# Antibody substitutions against a Campylobacter CoA-binding domain

A surface that mixes positive and negative charges with nonpolar patches poses a hard chemical problem. A binder has to cover the nonpolar parts, replace the water it strips from polar groups, and pair with one charge without being repelled by its neighbour. The site on this CoA-binding domain protein from Campylobacter was such a surface, formed by loops and parts of helices.

Target sequence: MQNVIDTILKTAKNIAVVGLSPDCAKSSFQVAQFLQNEGFKIYPIYPKENEILGEKVYRNLGEIKDKIDLVLMFRKGEVANELLPLLIEKKIPNFWLQLEIFNDEVKEKCKNLDINFIQNKCIMIEYQNRKNNARA

Starting antibody Fv: VH: QVQLQESGAGLVKPSETLSLTCGVAGGSVRPGDWSWIRQPPGKGLEWIGEIFLTGRTNYNPSLKSRVTISVDTSKSQFSLKLSSVTAADTAVYYCARILHAYSDSNALAYWGQGTLVTVSS VL: DIQMTQSPSILSASVGDRVTITCRASQSIYDELAWYQQKPGKAPTLVIYDATDLHSGVPSRFSGTESGTEFTLTISSLQPDDFATYYCQQYYRGTRTFGQGTKLEIK

The predicted pose of the binder on its target:
């Protein structure tokens, strides 16, 4: 798990963020903004708005034509069941469920699919921890 | 039940700075978005401000010029400073945290027990 | 600046009664409203979040509704434990405003 997270954070560039709210008071916005400031390319997925964080908003993962390295999800755990077929189809290697989000069924499926699955972790905190350790 | 606990001086002189910290009793502060709220004796609740997981702050406009909210992740401390206090700042002060990171709900689910701060000369 | 107008200020009722408390927002806040219960000397506790969703552990006799900018908290059959002060709070787009509160007293 530790080595997998290190690899994701070092190699991912294009991140699809499912449930990226336009509201700056929401954790999804704040974490996505943090990632954008660190140099990641953000692809917002949200049912409303045309632009979030200066990026075009998509209504679902399937609409994105660019190669996606990581799907980052801020939705209820059962939404991961709906996204997994799209990750498989698009050959997306990394699936990350944010803090307090779990889906053990998708976790088990990913073991057999060459998809790195992370749940119940904040990607911003994991990034900051690794940056601090690298400087040490 | 998870309990937050406010700590700091219970008596503050007028014109001085009110200073409080918030922690989990016997443990570290969980990641999340944190608010400070106050309640003057016998009166309603008033939101003071919040600090987001990212370190950004947002303050009640009526208090903004006097409020500083901060987090020190190395010490697991979430704190409030309110400068230039008067008797009107006498209240019970609460810290609180949002319910769920994943649901886009910013309702405050976790509250400290509250601490009375009296402003008196 | 979003104002929350809560009514009534005081409500007297008996065990078994059905009661309704109302909050009106000065503008659209979608479903970004919570209801809190507070007993004397205690911190508030979350009852309803996102206008209609019951917080874990809250009895099913509590319910919330929204219609435009009007929000209600209903207790279908009052129990002794329900006599308290109730507050609504909006949390739309980085601001938080509480209603003035409703003291629910035993008749």
């Amino acid at each position: 798990m530790q080595n997998v997270i290190d690899t994701i954070l070092k190699t991912a560039k294009n991140i699809a963020v499912v449930g990226l709210s336009p509201d700056c008071a929401k954790s999804s916005f704040q974490v996505a903004q943090f990632l954008q400031n660190e140099g990641f390319k953000i692809y917002p997925i949200y049912p409303k708005e045309n632009e979030i964080l200066g990026e075009k908003v998509y209504r679902n993962l399937g609409e994105i034509k660019d190669k996606i390295d990581l799907v980052l999800m801020f939705r209820k755990g059962e939404v991961a069941n709906e996204l997994l077929p799209l990750l498989i189809e698009k050959k997306i290697p990394n699936f990350w469920l944010q803090l307090e989000i779990f889906n053990d069924e998708v976790k088990e499926k990913c073991k057999n699919l060459d998809i790195n699955f992370i749940q119940n972790k904040c990607i911003m905190i994991e990034y900051q921890n690794r940056k601090n350790n690298a400087r040490a | 039940q998870v309990q937050l606990q406010e700590s700091g001086a219970g008596l503050v002189k007028p014109s001085e700075t009110l200073s409080l910290t918030c922690g989990v009793a016997g443990g570290s502060v969980r990641p999340g978005d944190w608010s400070w709220i106050r309640q003057p004796p016998g009166k309603g609740l008033e939101w003071i401000g919040e600090i987001f997981l990212t370190g950004r702050t947002n303050y009640n406009p009526s208090l903004k010029s006097r409020v500083t909210i901060s987090v020190d992740t190395s010490k697991s401390q979430f704190s409030l400073k309110l400068s230039s206090v008067t008797a009107a700042d006498t209240a019970v002060y609460y810290c609180a945290r949002i319910l769920h990171a994943y649901s886009d709900s910013n309702a405050l689910a976790y509250w400290g027990q509250g601490t009375l701060v009296t402003v008196s000369s | 600046d979003i104002q929350m107008t809560q009514s009534p200020s005081i409500l007297s009722a008996s065990v078994g009664d059905r009661v309704t408390i109302t909050c009106r927002a000065s503008q659209s806040i979608y479903d970004e409203l919570a209801w809190y219960q507070q007993k004397p000397g205690k911190a508030p506790t979350l009852v309803i979040y996102d206008a209609t969703d019951l917080h874990s552990g809250v009895p099913s006799r509590f319910s919330g509704t929204e219609s435009g900018t009007e929000f209600t908290l209903t207790i279908s059959s009052l129990q002794p434990d329900d006599f308290a002060t109730y507050y609504c709070q909006q949390y739309y787009r980085g601001t938080r405003t509480f209603g003035q509160g409703t003291k629910l007293e035993i008749k």

The structures and outcomes below were predicted by computation, and none was checked by experiment. Each round compared a variant with the parent, meaning the best design up to that point. Antibody residues are labelled heavy or light, and numbering is sequential along each chain.

## Round 1: Heavy Ala101 to Thr

With heavy Ala101 to Thr in place, the target was predicted to be engaged better than by the starting design. In CDR-H3, the alanine's backbone had hydrogen-bonded to target Ser27, whereas the threonine only grazed target Glu100. Heavy Tyr102 also lost its packing against target Arg75 and Ile101, so the contacts did not explain the gain. The substitution was carried forward.

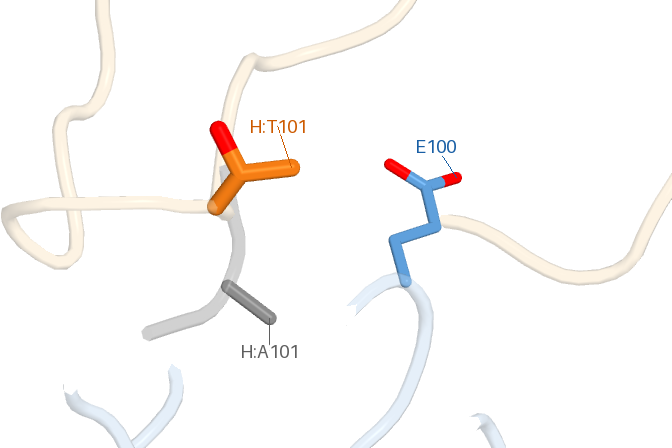
Heavy Ala101 to Thr near target Glu100, with the old binder laid onto the new pose, the old side chain gray, the new one orange and the target blue. In every panel, a dashed line is a polar contact in that particular model; the text goes by what most predictions agree on, which may be fewer bonds.

## Round 2: Heavy Thr101 to Glu and light Arg93 to Asn

For heavy Thr101 to Glu with light Arg93 to Asn, the prediction was no difference. The glutamate put a negative charge near target Glu100. In CDR-L3, light Asn93 made a backbone hydrogen bond to target Asp23, which the arginine had only brushed, while light Glu32 kept contact with target Lys26 but lost its salt bridge. Gains and losses may have cancelled, and the parent stayed.

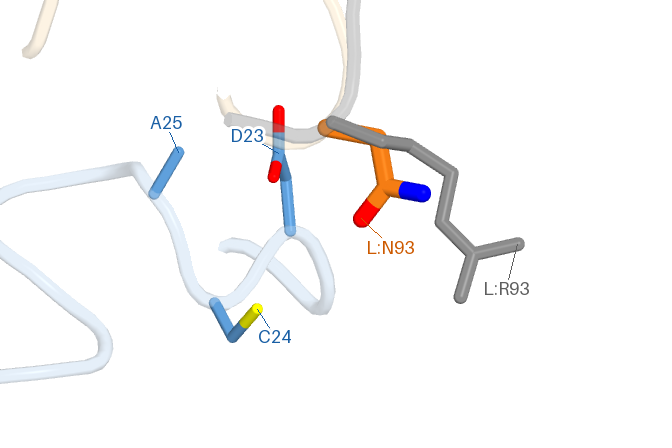
Light Arg93 to Asn beside target Asp23, Cys24 and Ala25.

## Round 3: Heavy Thr54 to Ser

With heavy Thr54 to Ser, the modelled binder matched the parent, which was retained. Both side chains at this CDR-H2 position hydrogen-bonded to target Gln30 and lay against it and target Met124. Serine keeps threonine's hydroxyl, so the missing methyl group apparently mattered little. A new hydrogen bond from heavy Asp104 to target Ser27 brought no evident benefit.

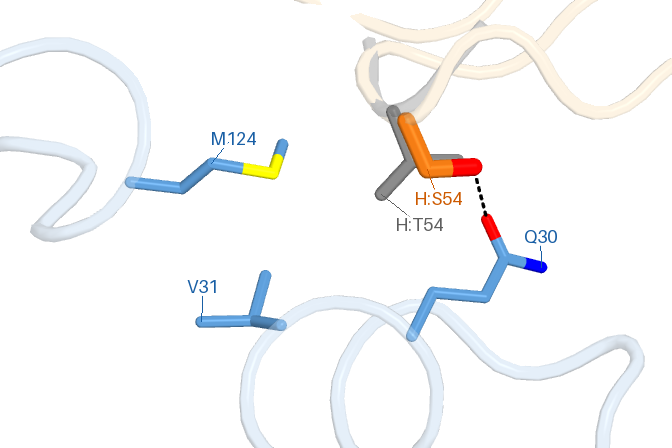
Heavy Thr54 to Ser with target Gln30, Val31 and Met124.

## Round 4: Light Glu32 to Asp and light Tyr92 to Asn

Computed against the parent, light Glu32 to Asp with light Tyr92 to Asn was positive for binding. The shorter acid in CDR-L1 kept the salt bridge to target Lys26 and remained near the like charge of target Asp23. Light Asn92 just reached that aspartate, where the tyrosine had made no lasting contact, and the backbone of heavy Thr101 gained a hydrogen bond to target Ser27. Neither substitution could be credited alone, and both entered the parent.

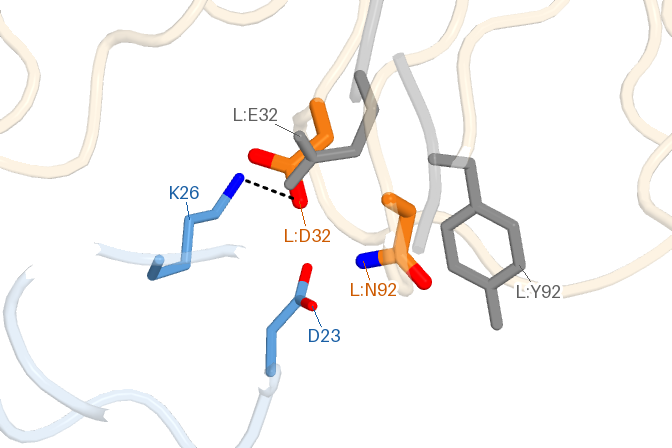
Light Glu32 to Asp and light Tyr92 to Asn with target Asp23 and Lys26.

## Round 5: Light Asp32 to Tyr

Once light Asp32 to Tyr was made, binding was expected to be far poorer. The aspartate had formed a salt bridge with target Lys26, and a bulky, neutral ring cannot supply that pairing. This was a plausible cause, but the variant could not be placed reliably on the target, so its contacts were unknown. It was set aside.

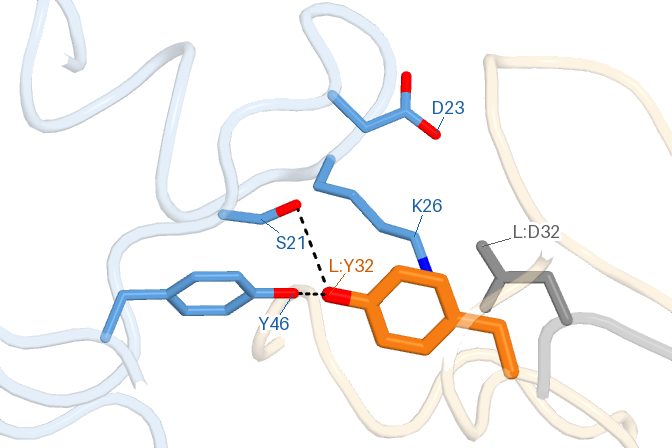
Light Asp32 to Tyr with target Ser21, Asp23, Lys26 and Tyr46.

## Round 6: Light Asn92 to Asp

With light Asn92 to Asp in place, predicted engagement was worse, and the parent stood. The two side chains are nearly the same shape, but the change turned a neutral amide beside target Asp23 into a second negative charge. Repulsion probably outweighed a new backbone hydrogen bond from heavy Asp104 to target Lys26.

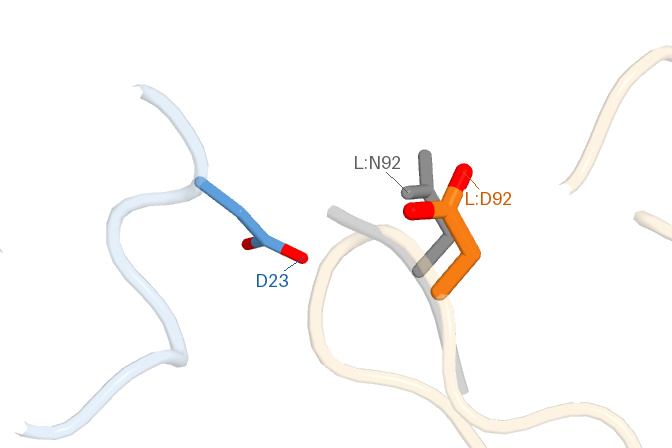
Light Asn92 to Asp beside target Asp23.

## Round 7: Heavy Arg56 to Leu and light Asp32 to Glu

For heavy Arg56 to Leu with light Asp32 to Glu, the computed verdict was far worse. In CDR-H2, the arginine had rested against target Gln30, which the leucine scarcely reached. The longer light-chain acid still paired with target Lys26, but packing was lost between heavy Asp104 and that lysine, and between heavy Tyr102 and target Gln98. Either substitution could have been responsible, and neither was kept.

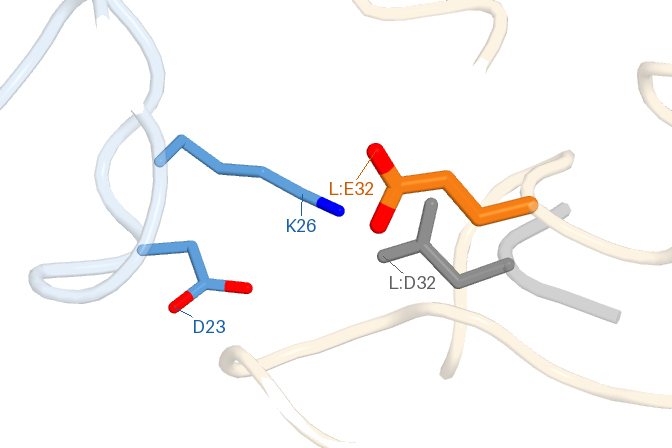
Light Asp32 to Glu with target Asp23 and Lys26.

## Round 8: Heavy Phe52 to Ile

With heavy Phe52 to Ile, the binder was predicted to underperform the parent. The CDR-H2 ring had only skimmed target Ala25 and Gln30. Isoleucine packed against that glutamine and heavy Leu53 met target Met124, but heavy Arg56 lost its own packing on the glutamine. The ring may have helped to position its neighbours, and it was retained.

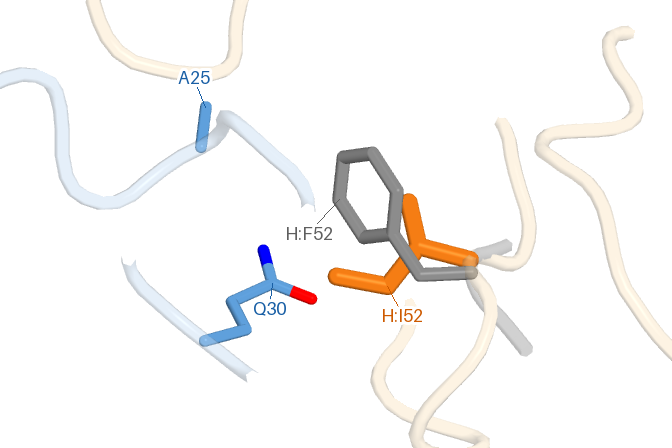
Heavy Phe52 to Ile with target Ala25 and Gln30.

## Round 9: Heavy Tyr102 to Ser and light Asp32 to Tyr

The computed effect of heavy Tyr102 to Ser with light Asp32 to Tyr was negative for binding. The CDR-H3 tyrosine had covered target Ser27, Phe74, Gln98 and Leu99; in a shifted pose, the small serine lay against target Lys76 instead. Light Tyr32 contacted target Lys26 without a salt bridge. The drop was milder than with light Tyr32 alone, perhaps because of the shift, so no separate cost could be assigned to the serine. The parent was unchanged.

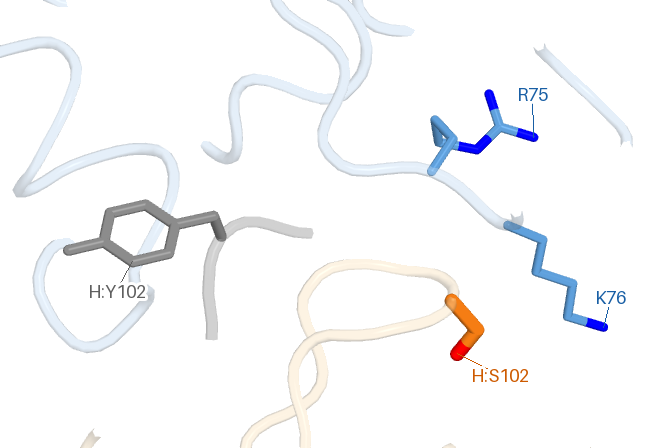
Heavy Tyr102 to Ser with target Arg75 and Lys76, the old binder laid onto the new pose.

## Round 10: Light Gly94 to Lys

After light Gly94 to Lys, binding was expected to be much poorer. The CDR-L3 glycine had sat just within reach of target Asp23 and Ala25, and the lysine grazed only the alanine. Light Arg93 lost its backbone hydrogen bond to target Asp23, although light Arg96 gained a bond to the backbone of target Ala25. Glycine may have allowed a loop shape that a long side chain could not, and it stayed.

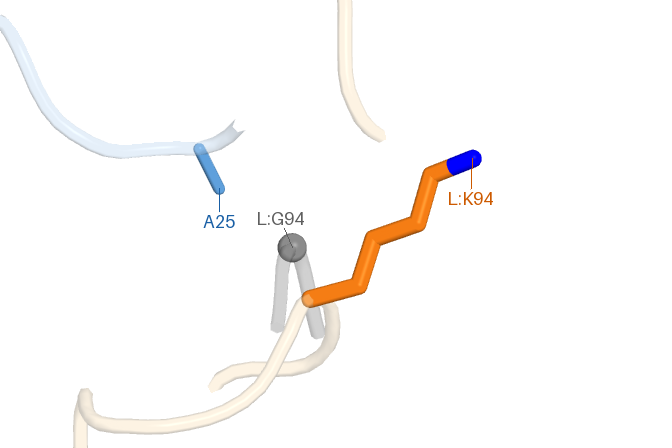
Light Gly94 to Lys beside target Ala25.

## Round 11: Light Tyr91 to Gln

With light Tyr91 to Gln, the target was engaged less well in the model. The tyrosine's backbone had hydrogen-bonded to target Lys26, whereas glutamine made only glancing contact there and at target Asp23. Heavy Thr101 also lost its bond to target Ser27. Since glutamine has the same backbone atoms, the ring probably helped to hold them in place. The parent kept its tyrosine.

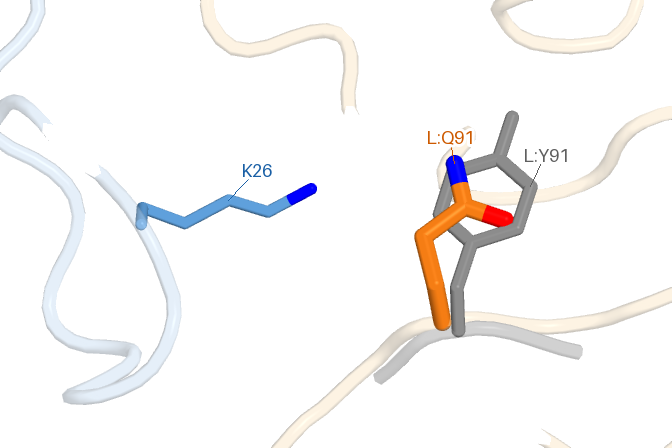
Light Tyr91 to Gln beside target Lys26.

## Round 12: Heavy Ser103 to Met

For heavy Ser103 to Met, the prediction was far better binding. The CDR-H3 serine had contacted only target Arg75, while methionine also reached target Lys76 and Ile101. Its flexible, nonpolar chain probably suited the isoleucine and the hydrocarbon stems of the two basic residues. Heavy Asp104 also gained hydrogen bonds to target Ser27 and Ser28, although some packing on target Phe74 and Met124 was lost. This variant became the parent.

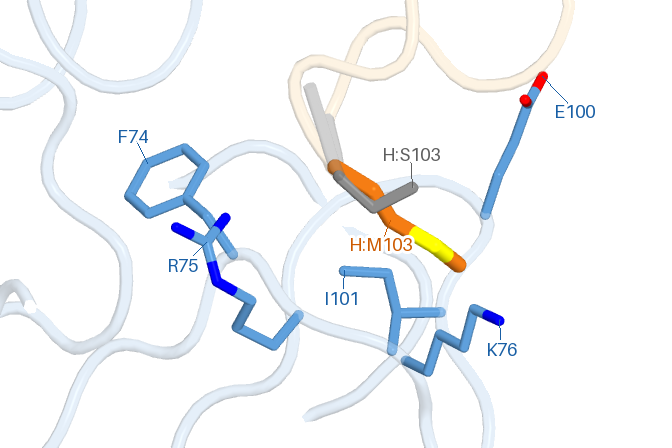
Heavy Ser103 to Met with target Phe74, Arg75, Lys76, Glu100 and Ile101.

## Round 13: Light Tyr49 to Arg

With light Tyr49 to Arg, the modelled binder fell far short of the parent and was dropped. This framework tyrosine had only brushed target Lys76, and arginine placed a like charge beside it. Heavy Thr101 and Asp104 both lost hydrogen bonds to target Ser27. Beyond any repulsion, removing the tyrosine may therefore have unsettled CDR-H3.

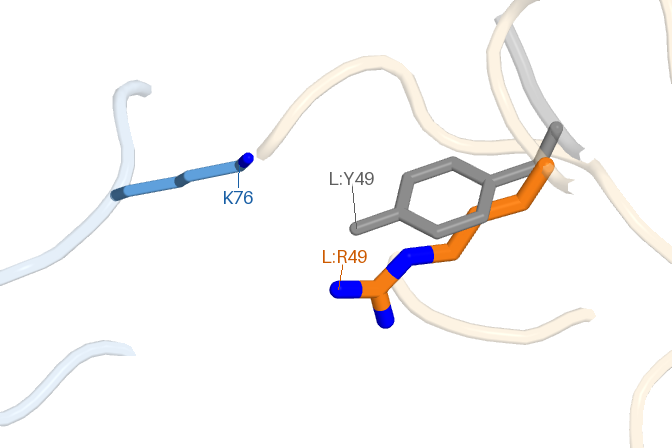
Light Tyr49 to Arg beside target Lys76.

## Round 14: Heavy Tyr102 to Phe

Computed against the parent, heavy Tyr102 to Phe was flat for binding. Phenylalanine kept the contacts with target Ser27, Gln98, Leu99 and Cys122 and added target Phe74, while heavy Asp104 lost one hydrogen bond to target Ser27. The ring appeared to do the work in this largely nonpolar patch, with little help from the hydroxyl. The parent remained as it was.

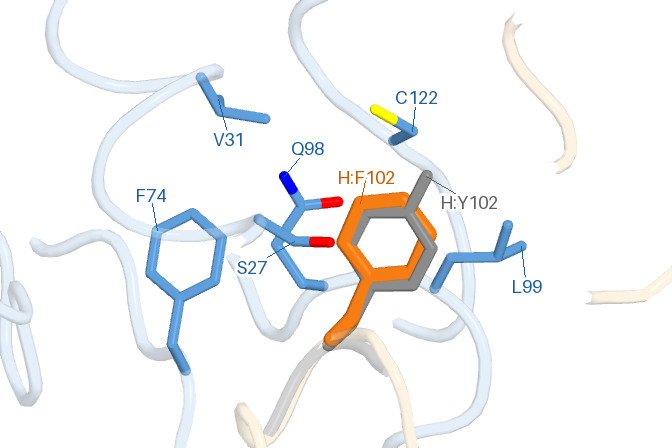
Heavy Tyr102 to Phe with target Ser27, Val31, Phe74, Gln98, Leu99 and Cys122.

## Round 15: Heavy Arg97 to Glu

Once heavy Arg97 to Glu was made, binding was expected to be far weaker. The arginine at the base of CDR-H3 had formed a salt bridge with target Glu100, and the glutamate found no stable partner on the target. Hydrogen bonds from heavy Asp104 to target Ser27 and from light Tyr91 to target Lys26 also went. New CDR-H2 contacts apparently could not offset the charge reversal, which was not kept.

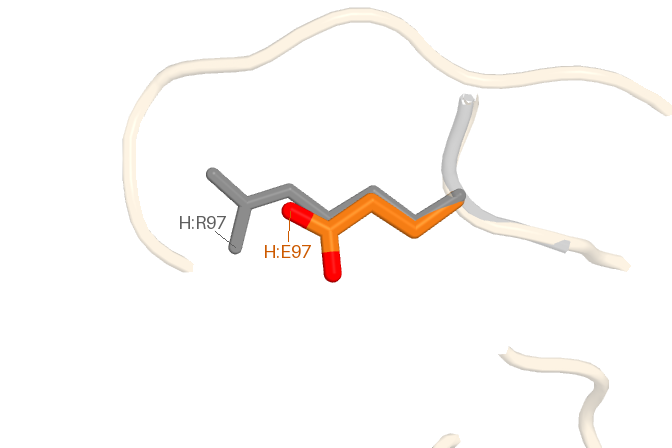
Heavy Arg97 to Glu, the old binder laid onto the new pose, with no target residue near enough to be drawn.

## Round 16: Heavy Arg56 to Phe

With heavy Arg56 to Phe, the target was predicted to be engaged about as well as by the parent. The ring gave up arginine's hydrogen bond to target Gln30 but still lay against it and also reached target Met124. Heavy Tyr102 lost some packing, and heavy Thr101 its bond to target Ser27. The added nonpolar contact may have balanced these losses, and the parent stayed.

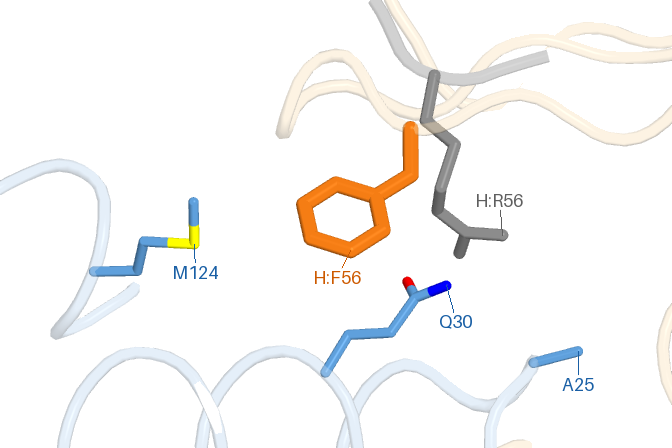
Heavy Arg56 to Phe with target Ala25, Gln30 and Met124.

## Round 17: Light Tyr49 to Phe

For light Tyr49 to Phe, the computed verdict was far worse, and the substitution was not kept. Removing just the hydroxyl ended the faint contact with target Lys76. Heavy Tyr102 traded target Ser27 and Gln98 for target Arg75 and Lys76, and heavy Thr101 lost its hydrogen bond. Charged and neutral replacements had now both disturbed CDR-H3 contacts, which suggested that the tyrosine supported that loop, perhaps through its hydroxyl.

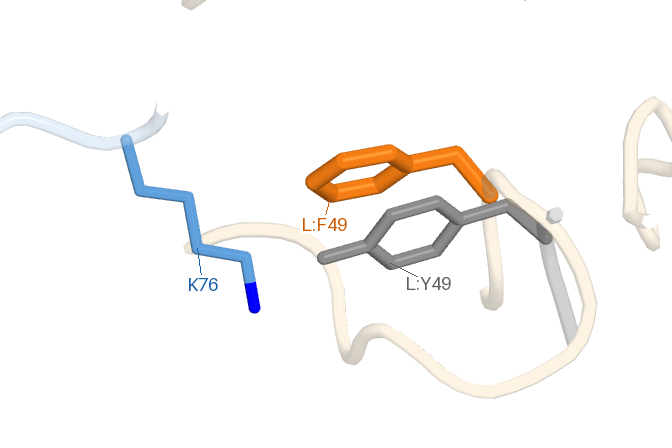
Light Tyr49 to Phe beside target Lys76.

## The final design

The variant from round 12 ranked highest and was predicted to bind far better than the start. It carried heavy Ala101 to Thr, heavy Ser103 to Met, light Glu32 to Asp and light Tyr92 to Asn, and its interface was modelled with confidence.

Final sequence: VH: QVQLQESGAGLVKPSETLSLTCGVAGGSVRPGDWSWIRQPPGKGLEWIGEIFLTGRTNYNPSLKSRVTISVDTSKSQFSLKLSSVTAADTAVYYCARILHTYMDSNALAYWGQGTLVTVSS VL: DIQMTQSPSILSASVGDRVTITCRASQSIYDDLAWYQQKPGKAPTLVIYDATDLHSGVPSRFSGTESGTEFTLTISSLQPDDFATYYCQQYNRGTRTFGQGTKLEIK

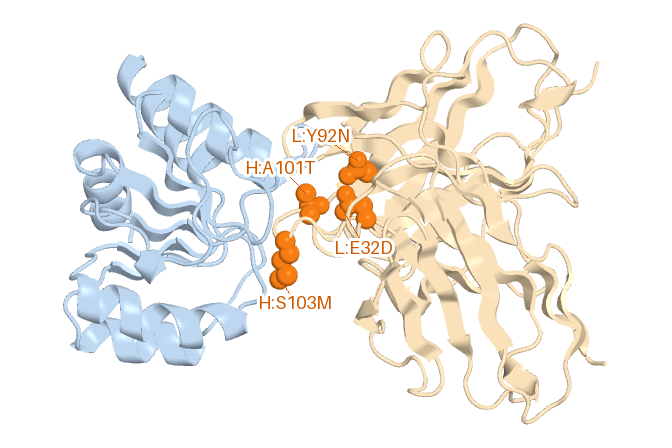
The whole final complex, with the target pale blue, the binder pale orange and the side chains that differ from the start as orange spheres.

## What this target wants from a binder

The predictions favored an interface centred on CDR-H3. Heavy Arg97 supplied a positive charge for target Glu100, either Tyr or Phe at heavy 102 covered the patch around target Leu99, and the long nonpolar heavy Met103 spanned target Arg75, Lys76 and Ile101. Heavy Thr101, preferred to alanine, joined heavy Asp104 in hydrogen bonding at target Ser27. Around target Gln30 the predictions were more tolerant, accepting Thr or Ser at heavy 54 and Arg or Phe at heavy 56.

On the light chain, they favored the short acid Asp32 facing target Lys26 together with the neutral Asn92 beside target Asp23. The backbones of light Tyr91 and Arg93 bonded to those same two target residues. Light Tyr30 contacted target Lys48 and Glu49, but was never varied.

The changes to avoid were an acid at heavy 97 or light 92, a bulky neutral ring at light 32, and lysine in place of light Gly94. The predictions also favored keeping heavy Phe52, light Tyr49 and light Tyr91, whose side chains may have mattered more for shaping the binding loops than for touching the target.